# Editing a nanobody against tetratricopeptide repeat protein 19

Target, mitochondrial tetratricopeptide repeat protein 19 from Eupercaria: MSDLATVLDLRGLHAEALALVRRAVDLSRSAGHPDQHVLLGNMAGILLHTGRLEDSVRFYLEALGLARQAGDQEAVDQIHLGLQEVKKRDQERKEKEEAAQK

Starting nanobody (VHH), numbered sequentially along the chain: DVQLVESGGGLVQAGGSLRVSCAASGRTSSLYLMGWFRQAPGKEREFVAAIILSADTTYYADSVKGRFTISRDSAKNTVYLQMNSLKPEDTAVYYCAASRFLNLDGPPDPKTYYYWGQGTQVTVSS

All structures and effects on binding were predicted computationally, and none was measured.

## 1. Variant F101Y

F101Y ranked lower than the starting design. Phe101, in the binder's CDR3, had rested against target residues Val38, Gly41, Ala75 and Gln78. Tyrosine adds only a hydroxyl, yet the variant had no reliable pose. This mostly nonpolar patch probably lacked either the room or a hydrogen-bond partner for that group.

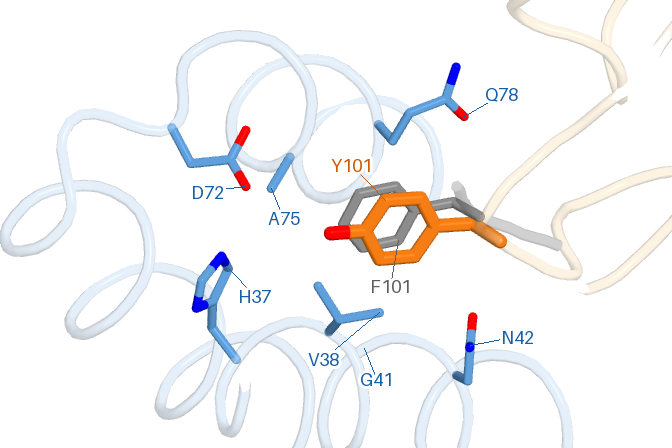
F101Y, with the old side chain in gray, the new one in orange, and target residues including Val38, Gly41, Ala75 and Gln78 in blue. Throughout, dashed lines are the polar contacts of just the one model drawn; the text counts only contacts that most of the models share.

## 2. Variant Y114W

With Y114W, computed binding went down sharply from the start. The CDR3 tyrosine had lain against the target's Glu74 and Gln78, and with tryptophan the binder could not be placed with confidence. The larger indole ring may have crowded this target helix.

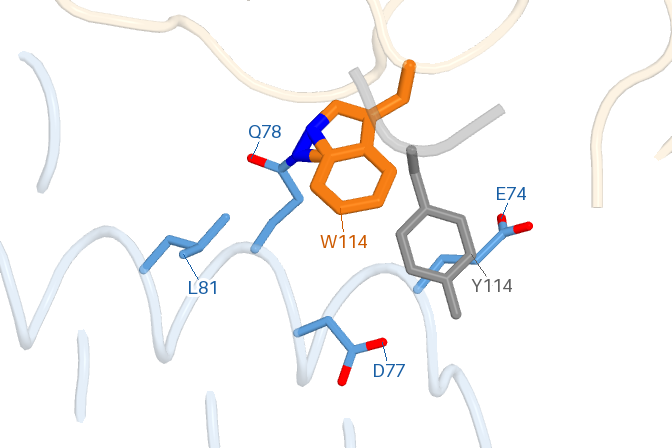
Y114W beside target residues Glu74, Asp77, Gln78 and Leu81.

## 3. Variant A55Q, F101V

The pair A55Q and F101V was predicted to bind far worse than the start. Ala55 in CDR2 had made no lasting contact, whereas the binder's Phe101 had spanned two target helices. Valine is hydrophobic but perhaps too short to reach both. The pose was uncertain, and the two edits were not separated.

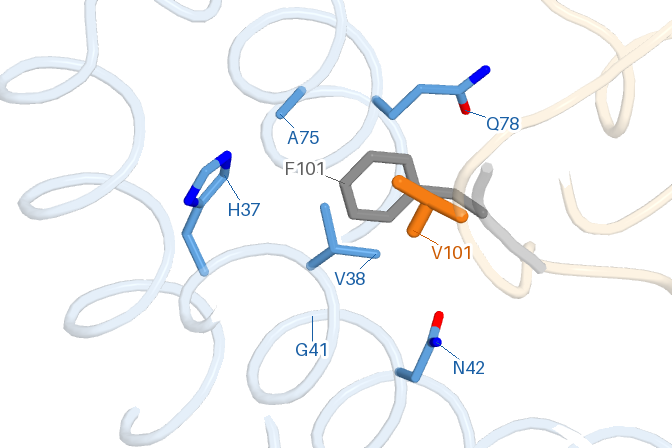
F101V among target residues Val38, Gly41, Ala75 and Gln78.

## 4. Variant S54N, A55V, R100Y, T112H

Together, S54N, A55V, R100Y and T112H ranked far below the start. In the binder, Ser54 and Ala55 had no stable contacts, and Thr112 only grazed target Gln78. Arg100 in CDR3 had done much more, packing against the target's Val38, making a backbone hydrogen bond to Asn42 and forming salt bridges with Asp72 and Glu74. Neutral tyrosine cannot make those bridges, which may be one reason no dependable pose emerged.

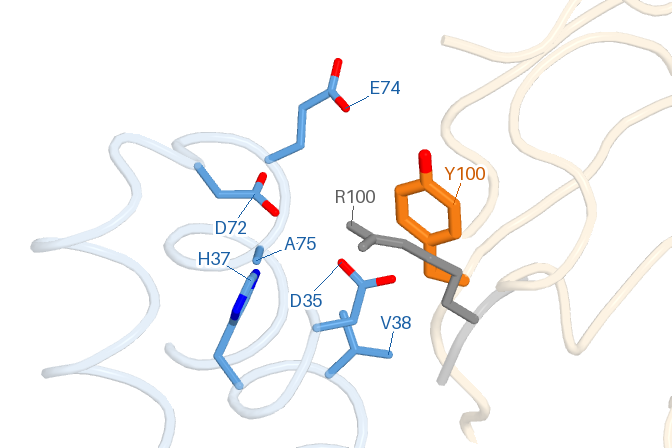
R100Y near target residues Val38, Asp72 and Glu74.

## 5. Variant R100H, L102A

Computed binding went down from the start with R100H and L102A. Both CDR3 residues had made backbone hydrogen bonds to target Asn42. Such bonds can survive a change of side chain, so the likelier cost was short, mostly neutral histidine failing to pair with the target's acids. The complex was too uncertain to confirm this.

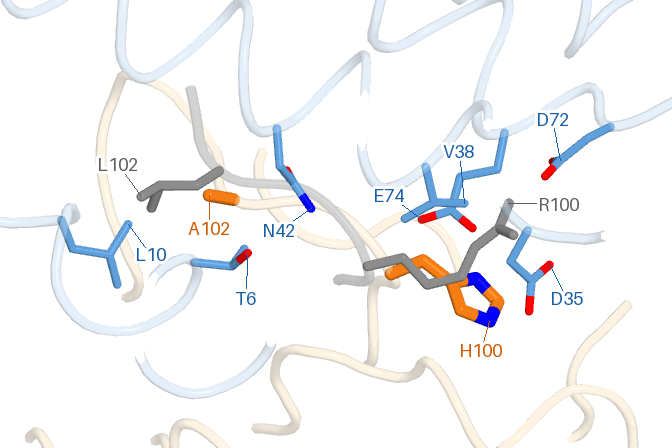
R100H and L102A with target residues Val38, Asn42, Asp72 and Glu74.

## 6. Variant R100N, F101W, P107L, Y114K

The variant carrying R100N, F101W, P107L and Y114K was predicted to bind much worse than the start. Within CDR3, it removed the charge of Arg100, enlarged Phe101, and replaced both the proline on target Leu10 and the tyrosine on target Glu74 and Gln78. No convincing pose remained, and any of these edits could have contributed.

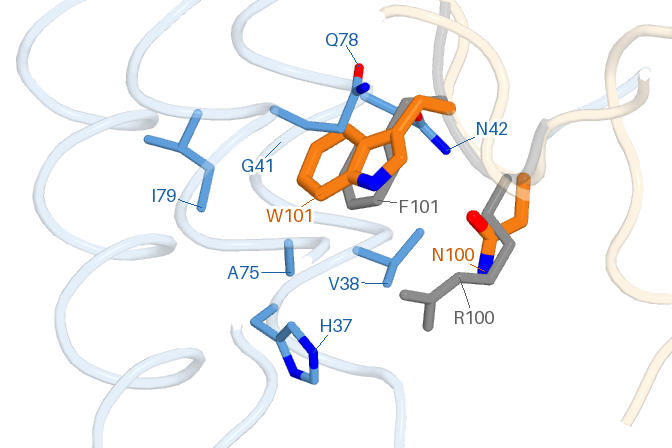
F101W and R100N with target residues Val38, Gly41, Ala75 and Gln78.

## 7. Variant R100N, D105N

R100N with D105N ranked far lower than the start. Asp105 in CDR3 had only brushed target Arg89, so losing the salt bridges of the binder's Arg100 seemed the more probable cause. The variant gave no trustworthy pose in which to check.

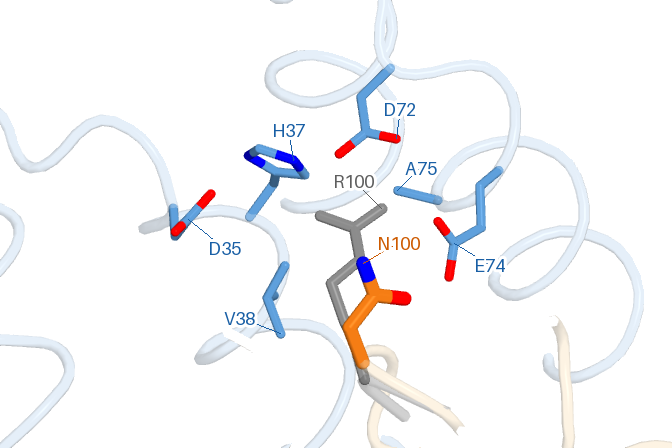
R100N laid onto the earlier design's pose, near target residues Val38, Asp72 and Glu74.

## 8. Variant I52Y, R100V

I52Y and R100V sent computed binding far below that of the start. Ile52 in CDR2 had no persistent contact, and the new binding position was unresolved. Valine at binder position 100 has neither the reach nor the charge to engage target Asp72 and Glu74, although added bulk at 52 may also have mattered.

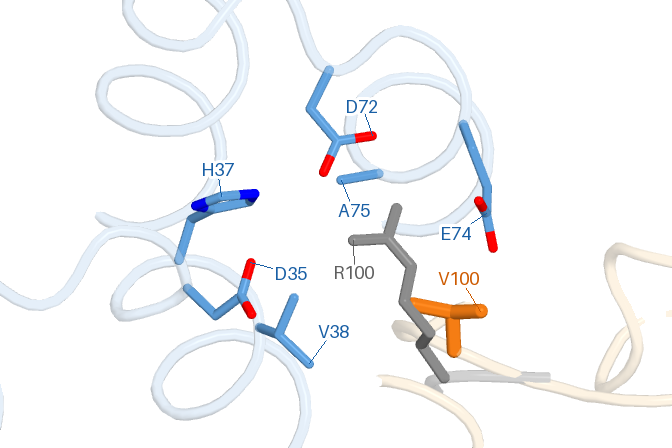
R100V superimposed on the earlier design's pose, with target residues Val38, Asp72 and Glu74.

## 9. Variant Y59E, R100K, F101W, K111L

Combining Y59E, R100K, F101W and K111L gave a variant that ranked far lower than the start. Tyr59 in CDR2 had leaned on target Leu10, and Lys111 in CDR3 had lightly touched target Gln78. Lysine preserved the positive charge at 100, but alongside the other edits that was not enough to keep a reliable pose. Whether lysine alone would serve remained open.

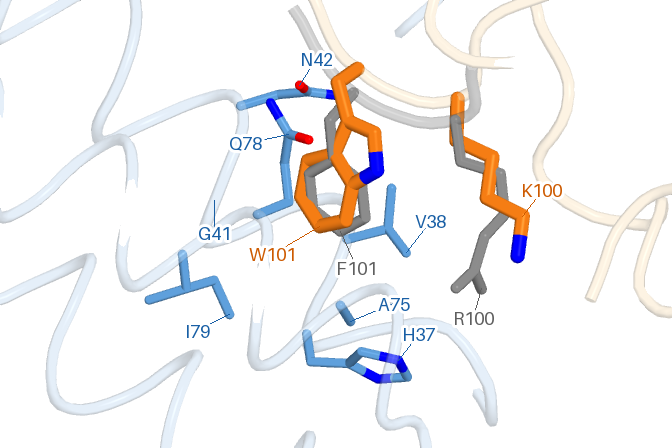
F101W and R100K near target residues Val38, Asn42, Ala75 and Gln78.

## 10. Variant Y59W, F101V

Y59W plus F101V was predicted to bind far worse than the start, which remained the best design so far. The edits enlarged the ring beside target Leu10 and removed the one on target Val38 and Ala75, leaving the pose in doubt. The shared F101V in variant 3 suggested, without proving, that the missing phenyl ring mattered.

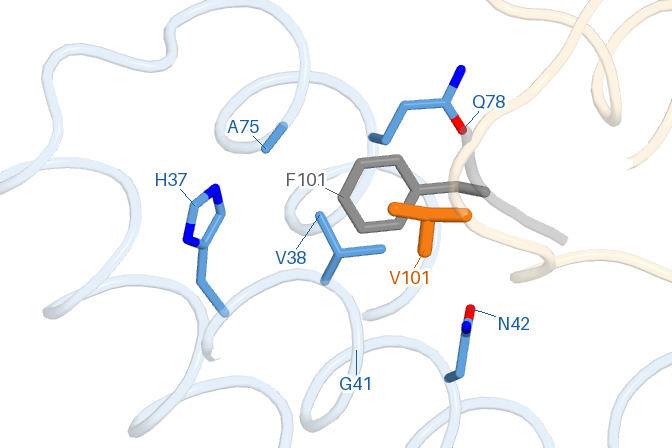
F101V facing target residues Val38, Gly41, Ala75 and Gln78.

## 11. Variant N103L

With N103L, computed binding went up, making this the best design so far. Asn103 in CDR3 had no steady partner, whereas leucine packed against target Gln78, plausibly by covering the nonpolar part of its side chain.

The pose also shifted. The binder's Arg27 lost its salt bridge to target Asp35, its Ser30 settled against that residue, and its Asp1 came near the like-charged target Glu74. The new packing apparently outweighed these electrostatic costs.

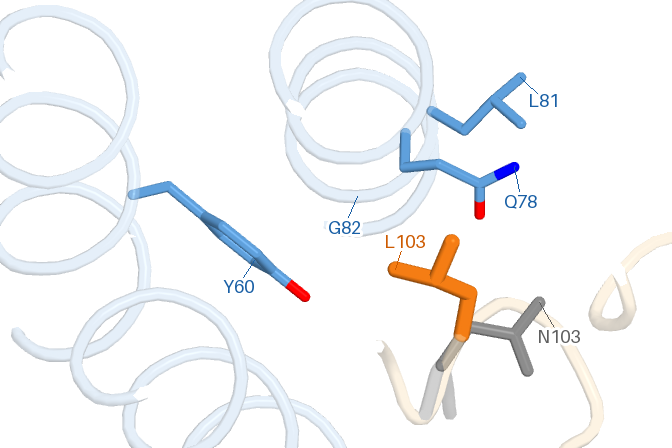
N103L with target residues Tyr60, Gln78, Leu81 and Gly82.

## 12. Variant I52T, R100W

Added to the N103L design, I52T and R100W ranked far lower. By then the binder's Ile52 lay against target Glu16, while its Arg100 still bridged to target Asp72 and Glu74. No credible pose was found. Tryptophan offers surface without charge, so lost salt bridges again fitted the result, though the smaller threonine could also have cost packing.

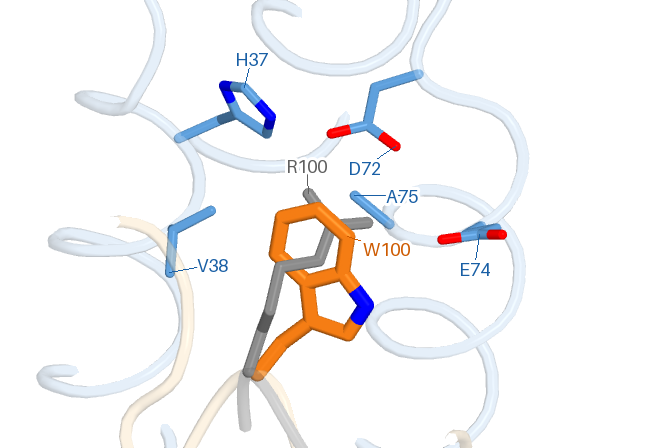
R100W laid onto the earlier design's pose, beside target residues Val38, Asp72 and Glu74.

## 13. Variant Y32K, P107I

Y32K and P107I together were predicted to bind better than the N103L design, and both were carried forward. Tyr32 in CDR1 had touched target Leu20 and Asn42, and lysine kept only Asn42. Neither proline nor isoleucine at CDR3 position 107 held a steady contact, so the edited sites did not explain the gain.

An accompanying shift in pose may have done so. The binder's Leu103 gained packing on target Leu81 and Gly82, its Arg27 recovered the bridge to target Asp35, and its Asp1 left target Glu74. In exchange, binder residues Ser30 and Phe101 lost contact with target Asp35 and Ile79, respectively.

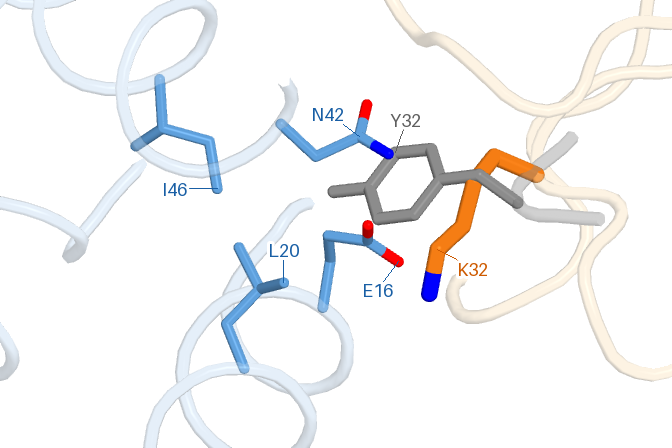
Y32K with target residues Glu16, Leu20, Asn42 and Ile46.

## 14. Variant L104I

L104I left computed binding about level with the best design so far and was not kept. Both side chains packed against target His49, suggesting that this CDR3 contact tolerated different branching in a hydrophobic residue of the same size.

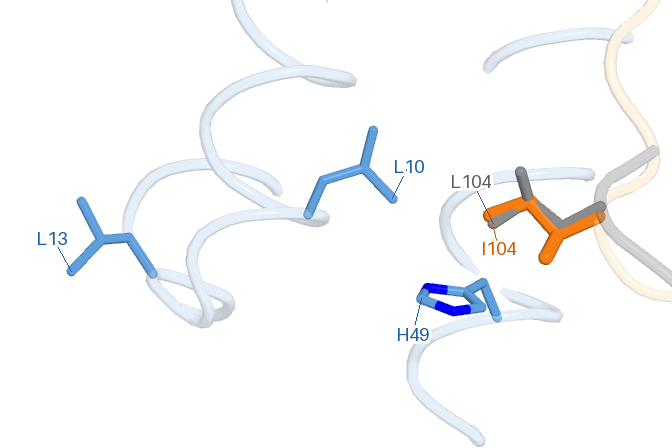
L104I beside target residues Leu10, Leu13 and His49.

## 15. Variant K32N, L102H, T112S, Y115R

The set K32N, L102H, T112S and Y115R ranked far below the best design so far. The binder's Asn32 scarcely reached target Asn42, while its His102 kept the backbone hydrogen bond to that residue and added packing. In CDR3, Ser112 lost a faint contact with target Leu81, and Arg115 replaced tyrosine's hydrogen bond and packing at target Glu74 with a salt bridge.

Elsewhere, binder residues Leu103 and Asp105 lost packing on target Leu81 and Glu85, while binder Phe101 regained target Ile79. A looser fit around Leu81 may have contributed, but these mixed changes did not account for so large a drop.

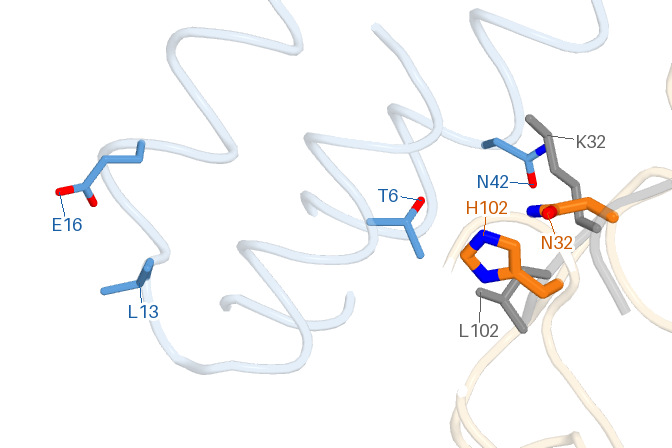
L102H and K32N with target residues Thr6, Leu13, Glu16 and Asn42.

## 16. Variant D105A, P108D, K111R, Y114G

With D105A, P108D, K111R and Y114G, computed binding went up over the best design so far, and all four CDR3 edits were kept. Ala105 still packed against target Glu85, giving up aspartate's salt bridge to target Arg89 but also removing a negative charge beside Glu85. The binder's Arg111 kept the backbone hydrogen bond to target Gln78 and added packing on Leu81. Position 108 had no stable contact before or after.

The binder's Gly114 only skimmed target Glu74 and Gln78, and its Tyr115 lost both hydrogen bond and packing at Glu74. Reduced repulsion and added cover on Leu81 may have outweighed those losses, but no edit was isolated.

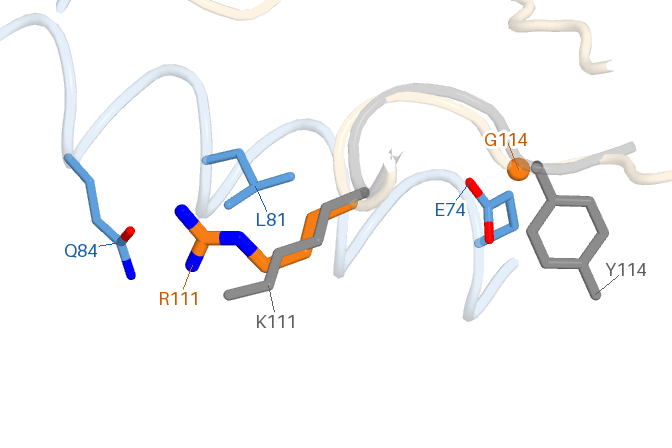
K111R and Y114G with target residues Glu74, Leu81 and Gln84.

## The final design and what the predictions favor

Variant 16 was the overall best and ranked far higher than the start. It carried Y32K, N103L, D105A, P107I, P108D, K111R and Y114G.

Final sequence: DVQLVESGGGLVQAGGSLRVSCAASGRTSSLKLMGWFRQAPGKEREFVAAIILSADTTYYADSVKGRFTISRDSAKNTVYLQMNSLKPEDTAVYYCAASRFLLLAGIDDPRTYGYWGQGTQVTVSS

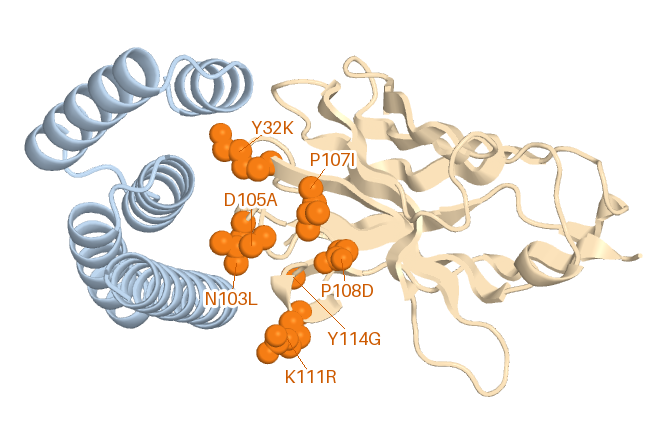
The whole final complex, with the target in pale blue, the binder in pale orange and side chains that differ from the start as orange spheres.

The final interface was confidently predicted and rested mainly on CDR3. At its center, the predictions favor Arg100, long and positive, against the target's Val38 and Asp72, and Phe101, a plain aromatic ring, across the target's Val38, Gly41, Ala75 and Gln78. Binder positions 100 and 102 both made backbone hydrogen bonds to target Asn42.

Next to this core, they favor nonpolar binder side chains: Leu103 on target Leu81, Gly82 and Glu85, and leucine or isoleucine at 104 on target His49. Support for the binder's small, neutral Ala105, its Arg111 and its Lys32 came only from combined edits. In the final model, Lys32 also formed a hydrogen bond to target Ser2 and a salt bridge to Asp3, while CDR2 residues Ile52 and Ser54 rested on target Leu10 and Asp3.

The predictions argue against tyrosine at binder position 101 and tryptophan at 114, where a ring appeared dispensable. They also discourage valine or tryptophan at 101 and replacing Arg100: every such variant ranked lower, although each carried other edits too.